# Substitutions in a minibinder against a peptidase C39-like protein

The target is a peptidase C39-like domain-containing protein from Nocardioides.

Target sequence: MRLIEDLTARLRDALAGRSSSAPGAADPAPAPLVDSRPPLRAGWVQPDRTTCGSACLVAARALGDPSYAAWLETGEVGGRARDPRTPGRRFADEVLATHLRTNRWTDAAGRLRWPWPRGLGTTPWALVQELSATGGTTPPGTGHRVRTISPRRRGEAYDAVARAVANGHAVPLYVGNRLLPRHVVLVVDVAAGVDEPWLAAYDPSSGRLVRLPREDFVRGDLRVAGWSEPWFAVLPTAGRAAAAD

Starting minibinder: MKRKISKEEFLKFFDELIELGNKELSKEKSKEELKKELQYSEEEVREMIRGAFKILGLEISEEEIDRLIKKVLDPDVLAELINMYAMAFKLLQ

Predicted starting complex, target first:
Amino acid sequence: MRLIEDLTARLRDALAGRSSSAPGAADPAPAPLVDSRPPLRAGWVQPDRTTCGSACLVAARALGDPSYAAWLETGEVGGRARDPRTPGRRFADEVLATHLRTNRWTDAAGRLRWPWPRGLGTTPWALVQELSATGGTTPPGTGHRVRTISPRRRGEAYDAVARAVANGHAVPLYVGNRLLPRHVVLVVDVAAGVDEPWLAAYDPSSGRLVRLPREDFVRGDLRVAGWSEPWFAVLPTAGRAAAAD
Amino acid sequence: MKRKISKEEFLKFFDELIELGNKELSKEKSKEELKKELQYSEEEVREMIRGAFKILGLEISEEEIDRLIKKVLDPDVLAELINMYAMAFKLLQ
């Protein structure tokens, strides 16, 4: 029914294929039990429209590293004078530093063959590389891959995200409209209600948790900062990411 | 498609894309909210449009760029759409 639909599907697949950084197939090892309540505060808001993916990276790191989370909250790090910034300012500055790294690294590794306008934020492949390096809620060096969420397979994608989150792994989720990915949220919890299952996601545009009901996810009718369609999920793999020498 | 897209075909396709993009955008935010969120200068938008046509081996005049910009609610979104979908077209060729 439309050349646009065919091109959009090819765009999603091309972006996902470009983003794989680790061998697939094996399920990742279960993470240790993690308190299902996120440590994230309302003041953890992305500094600007392009930094939602980077904010998710900082949030994922905080969830997986209690010392980092404590520093974000208090400004105290052993052996140094207490950081005088507010918690929100420290978070914003960490997001900006992460953003510089993830955008600069992509350019520094060579010319992008695929144009990714800066207004769309952090690319999926840069996010995969940063997550693999820092670990997020996985051990550092854990491989990650991008899963395309095609309209016909949203149920399968939801289930994969729910399994990863149930195993203690926070999952970045790209959302947008029919035509483009526009925003990134971090899925951190799952509610296993038989009649009304949903995912909980940190939304860096508001600094709050939002619900992603399974029915809305499958229909492409989400309501996440005005975005309706899931595009990609970034999932851990069992293998290690390739080491840089 | 196994042939290069003509300029007329791409512009016709892109008129449809703009119409869909405006429809999606009007669900999201008001014009005043969109102005607060501008990411690109006017010249950057123009460069992005020229780049998209160059990816396809097509030429475009500044007058034609003006007409495209006039059709959209948000020039930033136009620049983003035309870049991503010009590359999608190139991959089909």
């Amino acid at each position: 029914m439309r050349l646009i639909e065919d091109l959009t599907a090819r765009l999603r697949d091309a972006l996902a294929g470009r983003s794989s950084s680790a061998p697939g197939a094996a399920d990742p090892a279960p993470a240790p039990l993690v308190d299902s309540r996120p440590p994230l505060r309302a003041g953890w808001v992305q500094p600007d429209r392009t930094t939602c993916g980077s904010a998710c990276l900082v949030a994922a790191r905080a969830l997986g590293d209690p010392s980092y989370a404590a520093w974000l909250e208090t400004g105290e790090v052993g052996g140094r004078a207490r950081d005088p910034r507010t918690p929100g300012r420290r978070f914003a500055d960490e997001v900006l530093a992460t953003h510089l790294r993830t955008n600069r690294w992509t350019d520094a590794a060579g010319r992008l063959r695929w144009p990714w306008p800066r207004g769309l934020g952090t690319t999926p492949w840069a996010l995969v590389q940063e997550l693999s390096a820092t670990g997020g809620t996985t051990p550092p060096g854990t491989g990650h891959r991008v899963r395309t969420i095609s309209p016909r397979r949203r149920g399968e994608a939801y289930d994969a995200v729910a399994r990863a989150v149930a195993n203690g792994h926070a999952v970045p989720l790209y959302v947008g409209n029919r035509l483009l990915p526009r925003h990134v949220v971090l899925v951190v919890d799952v509610a296993a209600g038989v009649d009304e299952p949903w995912l909980a996601a940190y939304d860096p545009s508001s600094g709050r948790l939002v619900r992603l009901p399974r029915e809305d996810f499958v229909r492409g009718d989400l309501r996440v900062a005005g975005w309706s369609e899931p595009w990609f999920a970034v999932l851990p793999t069992a293998g290690r990411a390739a080491a840089a020498d | 498609m196994k042939r290069k897209i003509s300029k007329e075909e791409f512009l016709k396709f892109f008129d449809e894309l703009i119409e869909l993009g405006n429809k999606e955008l009007s669900k999201e935010k008001s014009k005043e909210e969109l102005k607060k969120e501008l990411q690109y200068s006017e010249e950057e938008v123009r460069e992005m449009i020229r780049g998209a046509f160059k990816i396809l081996g097509l030429e475009i005049s500044e007058e034609e760029i003006d007409r495209l910009i006039k059709k959209v609610l948000d020039p930033d979104v136009l620049a983003e759409l035309i870049n991503m979908y010009a590359m999608a077209f190139k991959l089909l060729q």

Nothing here is measured: every structure and every effect on binding is a model's prediction.

## I55D+M87E

Is binding better after I55D+M87E, or not?

Prediction: No, it is far worse than for the starting design, which remains the incumbent. In the binder, I55 (helix 3) rests against target P115, and M87 (helix 5) against target W114 and P115. The variant cannot be placed reliably. Carboxylates probably suit this nonpolar patch poorly, though neither substitution is isolated.

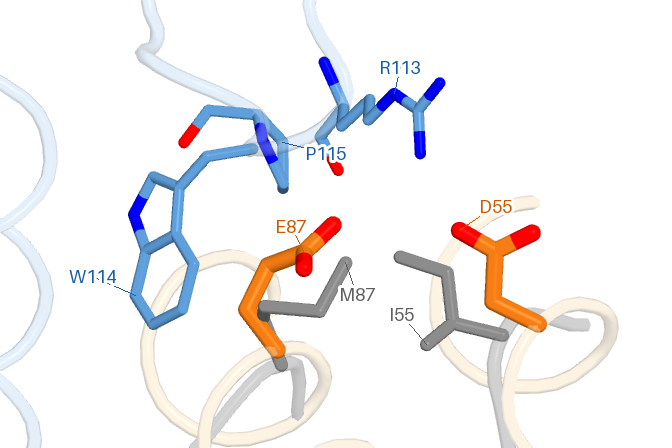
I55D+M87E laid onto the earlier pose near target R113, W114 and P115, with old side chains gray, new ones orange and target residues blue. Throughout, dashed lines are the polar contacts of just the one model drawn; the text follows the consensus of the predictions, so the two can differ.

## E16Q+L20D

Consider E16Q+L20D. Does it raise, lower or preserve binding?

Prediction: It roughly preserves it, and the incumbent stays. In binder helix 1, Q16 settles against target I4, which E16 only grazes. D20 gives up leucine's packing there and merely brushes target I4 and L179. The changes may offset each other, or both may matter little.

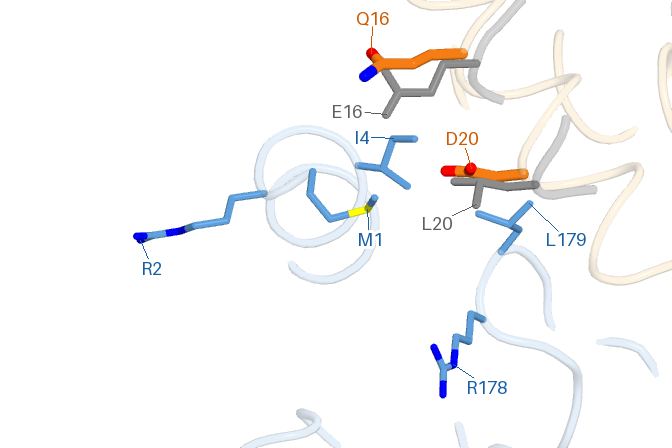
E16Q+L20D beside target I4, R178 and L179.

## E24Q

Does the E24Q variant bind more tightly or more loosely than the incumbent?

Prediction: More tightly, so E24Q is carried forward. Both side chains at this helix 1 position only skim target N177 and R178, so the contacts do not explain the gain.

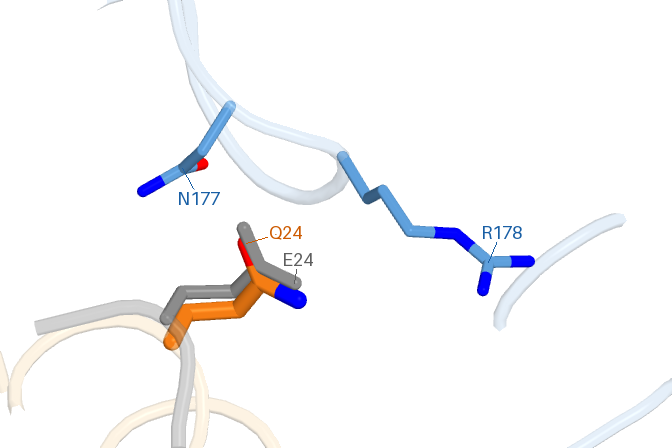
E24Q beside target N177 and R178.

## F13W

Does F13W leave binding unchanged?

Prediction: No, binding falls sharply, and the substitution is dropped. Binder F13, in helix 1, nestles against L3, I4 and L7 on a target helix. With tryptophan, no dependable binding pose emerges. The larger indole may not fit among these aliphatic side chains.

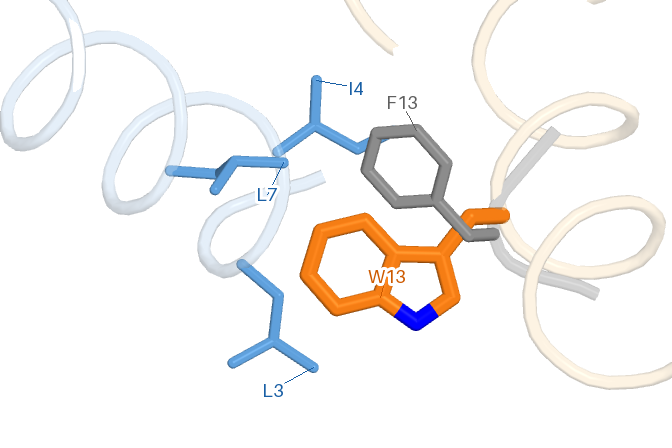
F13W beside target L3, I4 and L7.

## Y40F+E80G

Does Y40F+E80G make the binder–target association less stable?

Prediction: Yes, far less stable, so the incumbent stands. Binder loop residue Y40 lies against target R118 and hydrogen-bonds to the G119 backbone. Binder E80, in helix 5, contacts target P117, G119 and L120 and forms a salt bridge with R182. The variant's placement is uncertain. Phenylalanine lacks the hydroxyl, while glycine removes the charge and may loosen the helix; either could be responsible.

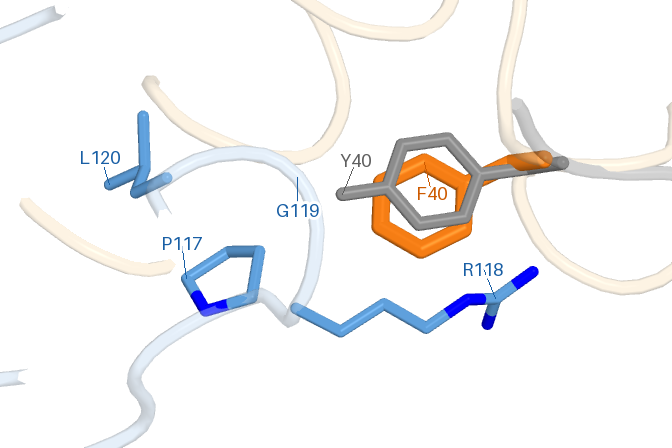
Y40F laid onto the earlier pose near target P117, R118, G119 and L120.

## Q39L+N83I

Is binding better after Q39L+N83I, or not?

Prediction: Better, yes, and both substitutions join the incumbent. In the binder loop, L39 keeps the backbone hydrogen bond to target R118 and packs against that residue, whereas Q39 leans on target R49. In helix 5, I83 adds target P117 to the existing P115 contact, although binder E80 loses target L120. Nonpolar side chains plausibly suit the proline rings and arginine's hydrocarbon stem, but the credit cannot be divided.

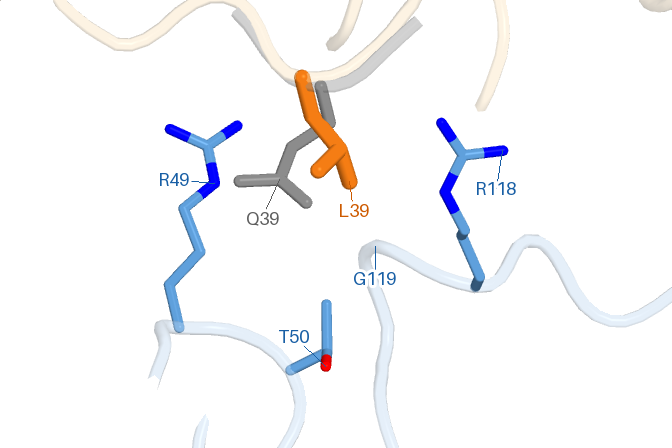
Q39L beside target R49, T50, R118 and G119.

## E28D

Consider E28D. Does it raise, lower or preserve binding?

Prediction: It preserves it, more or less, and E28 is retained. This glutamate in binder helix 1 hydrogen-bonds to target N177 and rests on W227. The shorter aspartate makes no lasting contact, which suggests that those interactions contribute little.

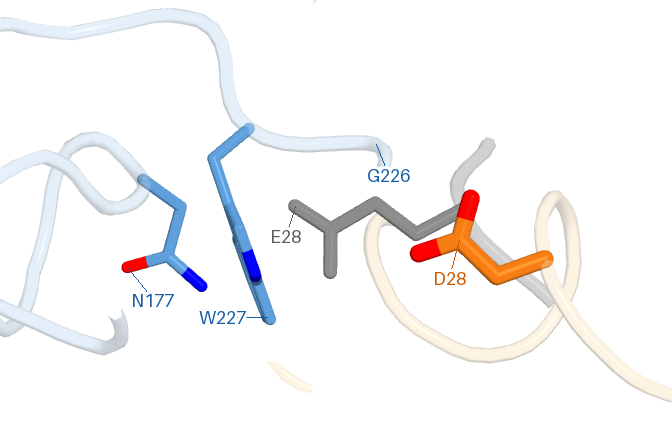
E28D beside target N177, G226 and W227.

## E44I+L92K

Does the E44I+L92K variant hold the target more tightly or more loosely than the incumbent does?

Prediction: Much more loosely, so it is set aside. In binder helix 3, I44 forfeits glutamate's salt bridge to target R118. That arginine also loses its hydrogen bond with the binder's L39 backbone and its packing with Y40. In helix 5, K92 keeps leucine's contacts with target L7 and R10 and adds L3, but brings a positive charge close to R10. Both the lost bridge and the repulsion may contribute.

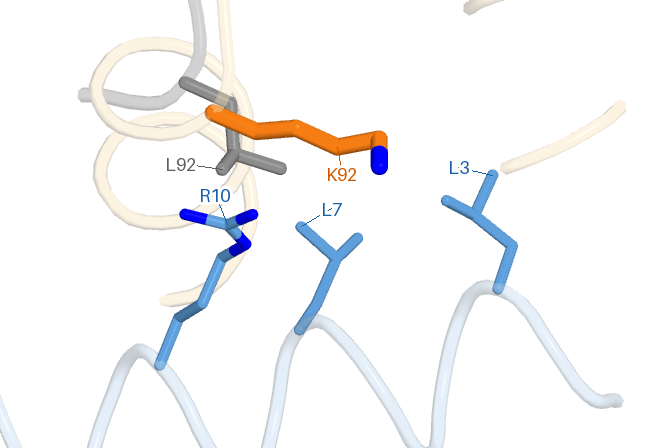
L92K beside target L3, L7 and R10.

## F13D+M87E

Does F13D+M87E leave binding unchanged?

Prediction: No, binding drops steeply, and neither substitution is kept. Binder F13 covers target L3, I4 and L7, while binder M87 covers target W114 and P115. With acids at both positions, the model finds no convincing complex, probably because burying charge against nonpolar surfaces is costly.

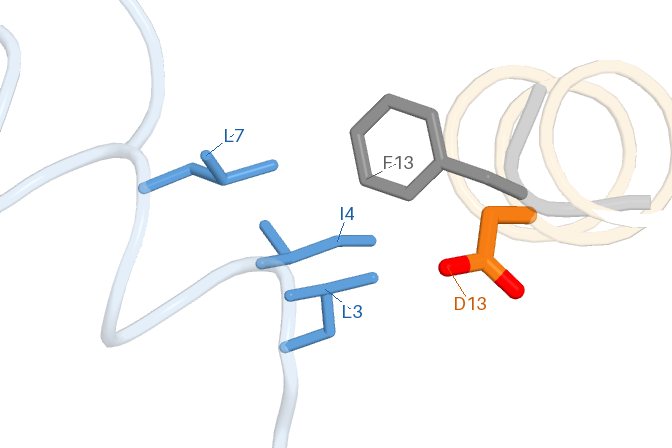
F13D laid onto the earlier pose near target L3, I4 and L7.

## E28A+E80Q

Does E28A+E80Q make the association less stable?

Prediction: Yes, much less stable, and the incumbent holds. The variant has no well-defined pose. Alanine cannot reproduce binder E28's hydrogen bond to target N177, and glutamine cannot reproduce binder E80's salt bridge to target R182. Since E28D sheds its contacts at little cost, the lost charge at position 80 is the likelier cause, though it is not tested alone.

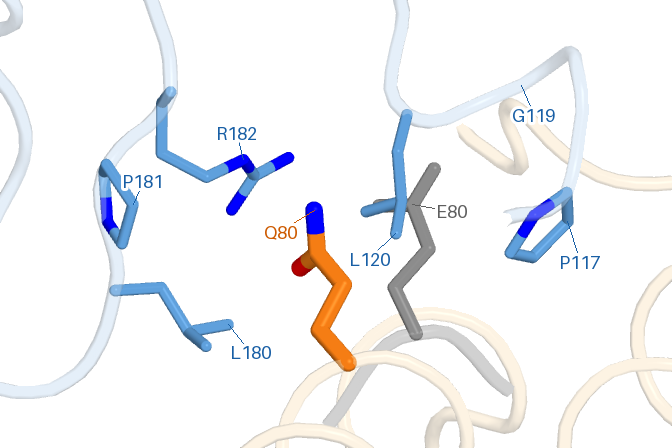
E80Q beside target P117, G119, L120 and R182.

## Q24L+L38P

Is binding better after Q24L+L38P, or not?

Prediction: Yes, better, and this variant becomes the incumbent. Where binder Q24 only skims the surface, L24 sits against target N177 and L179. In the binder loop, L38 has no steady contact, whereas P38 grazes target R49, and neighboring L39 gains target T50. Leucine may extend the hydrophobic interface and proline may stiffen the loop, but their effects are not separated.

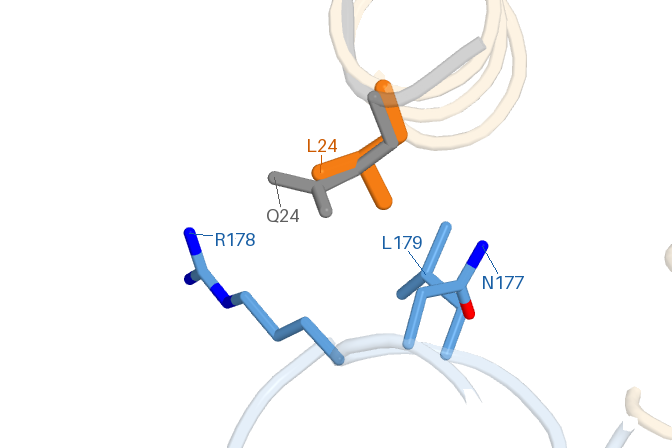
Q24L beside target N177, R178 and L179.

## F13Q+E28R

Consider F13Q+E28R. Does it raise, lower or preserve binding?

Prediction: It lowers it, so the incumbent stays. Of phenylalanine's contacts with target L3, I4 and L7, binder Q13 retains only a light touch on L7. Binder R28 loses the hydrogen bond to target N177 and just brushes W227. Elsewhere, binder L17 and L92 lose their packing on target L179 and L7, respectively. The missing phenyl ring is a plausible cause, although arginine may add a penalty.

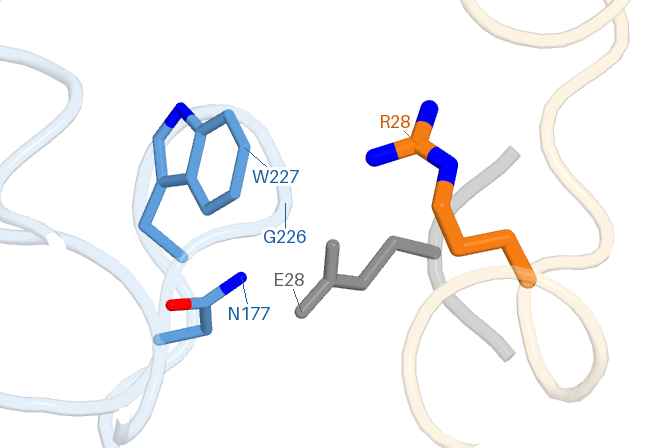
E28R beside target N177, G226 and W227.

## I55V

Does the I55V variant bind more tightly or more loosely than the incumbent?

Prediction: Neither; it binds about as well, and I55 is kept. By now this binder residue scarcely reaches target P115, and the smaller valine makes no persistent contact. There seems to be little to lose by trimming it.

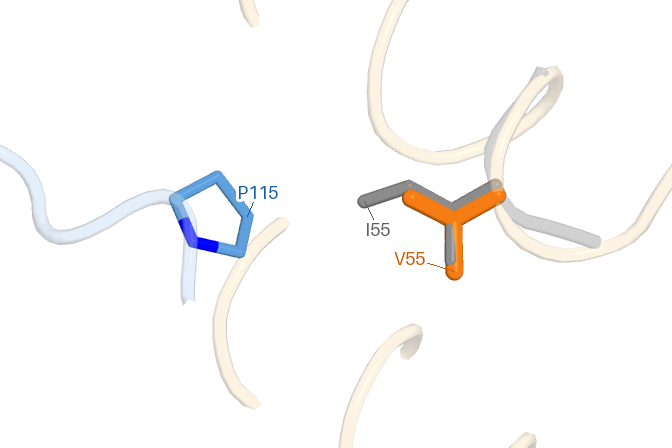
I55V beside target P115.

## M84Y+F89I

Does M84Y+F89I leave binding unchanged?

Prediction: No, binding goes down, and these helix 5 substitutions are discarded. Binder M84 fits among target W114, W116, P117, L120 and L180; tyrosine trades P117 and L120 for P181 and W231. Binder I89 meets target L11, whereas F89 meets target L7.

Other contacts shift too. Binder E16, E80 and L91 gain target I4, L120 and L15, respectively. Binder F13 and L39 lose target L3 and T50, and binder E37 loses its backbone hydrogen bond to target R49. A rigid ring replacing flexible methionine may reseat the binder, though F89I could also contribute.

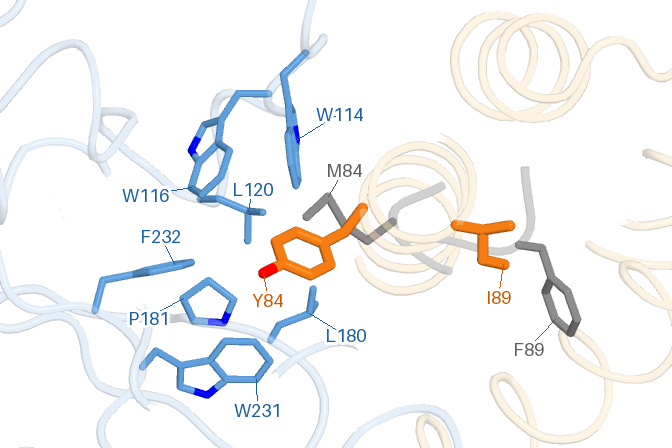
M84Y+F89I with target W114, W116, L120, L180, P181 and W231.

## Y40W+M87L

Does Y40W+M87L make the association less stable?

Prediction: Yes, far less stable, and the incumbent is retained. No trustworthy pose is found. Tryptophan is bulkier than binder Y40 and lacks its hydroxyl for bonding to the target G119 backbone. Branched leucine may fit target W114 and P115 less well than binder M87 does. Either change could explain the loss.

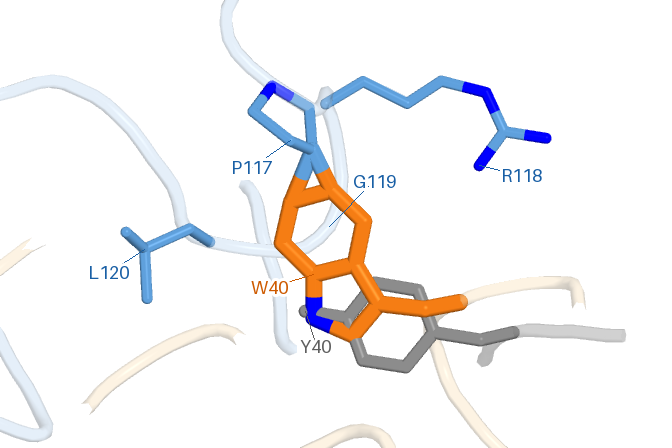
Y40W beside target P117, R118, G119 and L120.

## E24L+L38P+Q39L+N83I together

The best design carries these four substitutions, with position 24 reaching leucine by way of glutamine. It is predicted to bind far better than the starting design, and its interface is modelled with confidence.

Final minibinder: MKRKISKEEFLKFFDELIELGNKLLSKEKSKEELKKEPLYSEEEVREMIRGAFKILGLEISEEEIDRLIKKVLDPDVLAELIIMYAMAFKLLQ

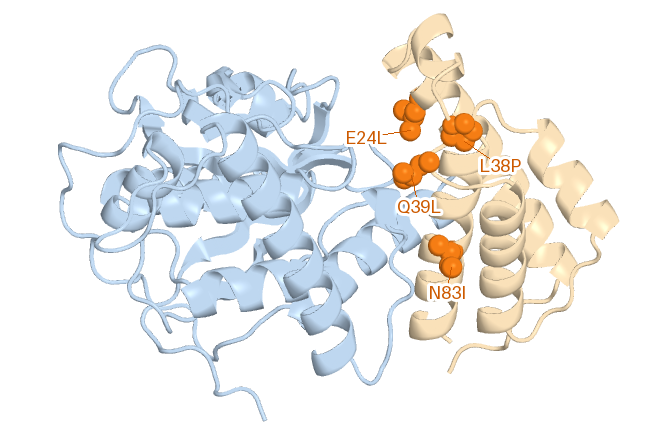
The final complex, with the target pale blue, the binder pale orange and the side chains of E24L+L38P+Q39L+N83I as orange spheres.

## What this target wants from a binder

The predictions favor nonpolar coverage of three target patches. Binder F13, L17, Y85, F89 and L92 cover the target helix bearing I4 and L7, with Y85 also hydrogen-bonding to target T8 and the L179 backbone. Binder M48, I83, M84, M87 and L91 cover target W114 to P117. Leucines at binder positions 20, 24 and 81 meet target L179.

Around these patches, the favored design keeps acids at binder positions 44 and 80, opposite target R118 and R182. Its loop carries P38, L39 and Y40, with the tyrosine bonding to the target G119 backbone. Most of these preferences rest on paired substitutions or modelled contacts alone, so they remain tentative.

The predictions argue against enlarging binder F13 and, less directly, against making it polar, placing acids beside target W114 and P115, removing either salt bridge, adding bulk at binder positions 40 or 84, or putting positive charge near target R10. E16Q+L20D, E28D and I55V appear tolerated but bring no predicted gain.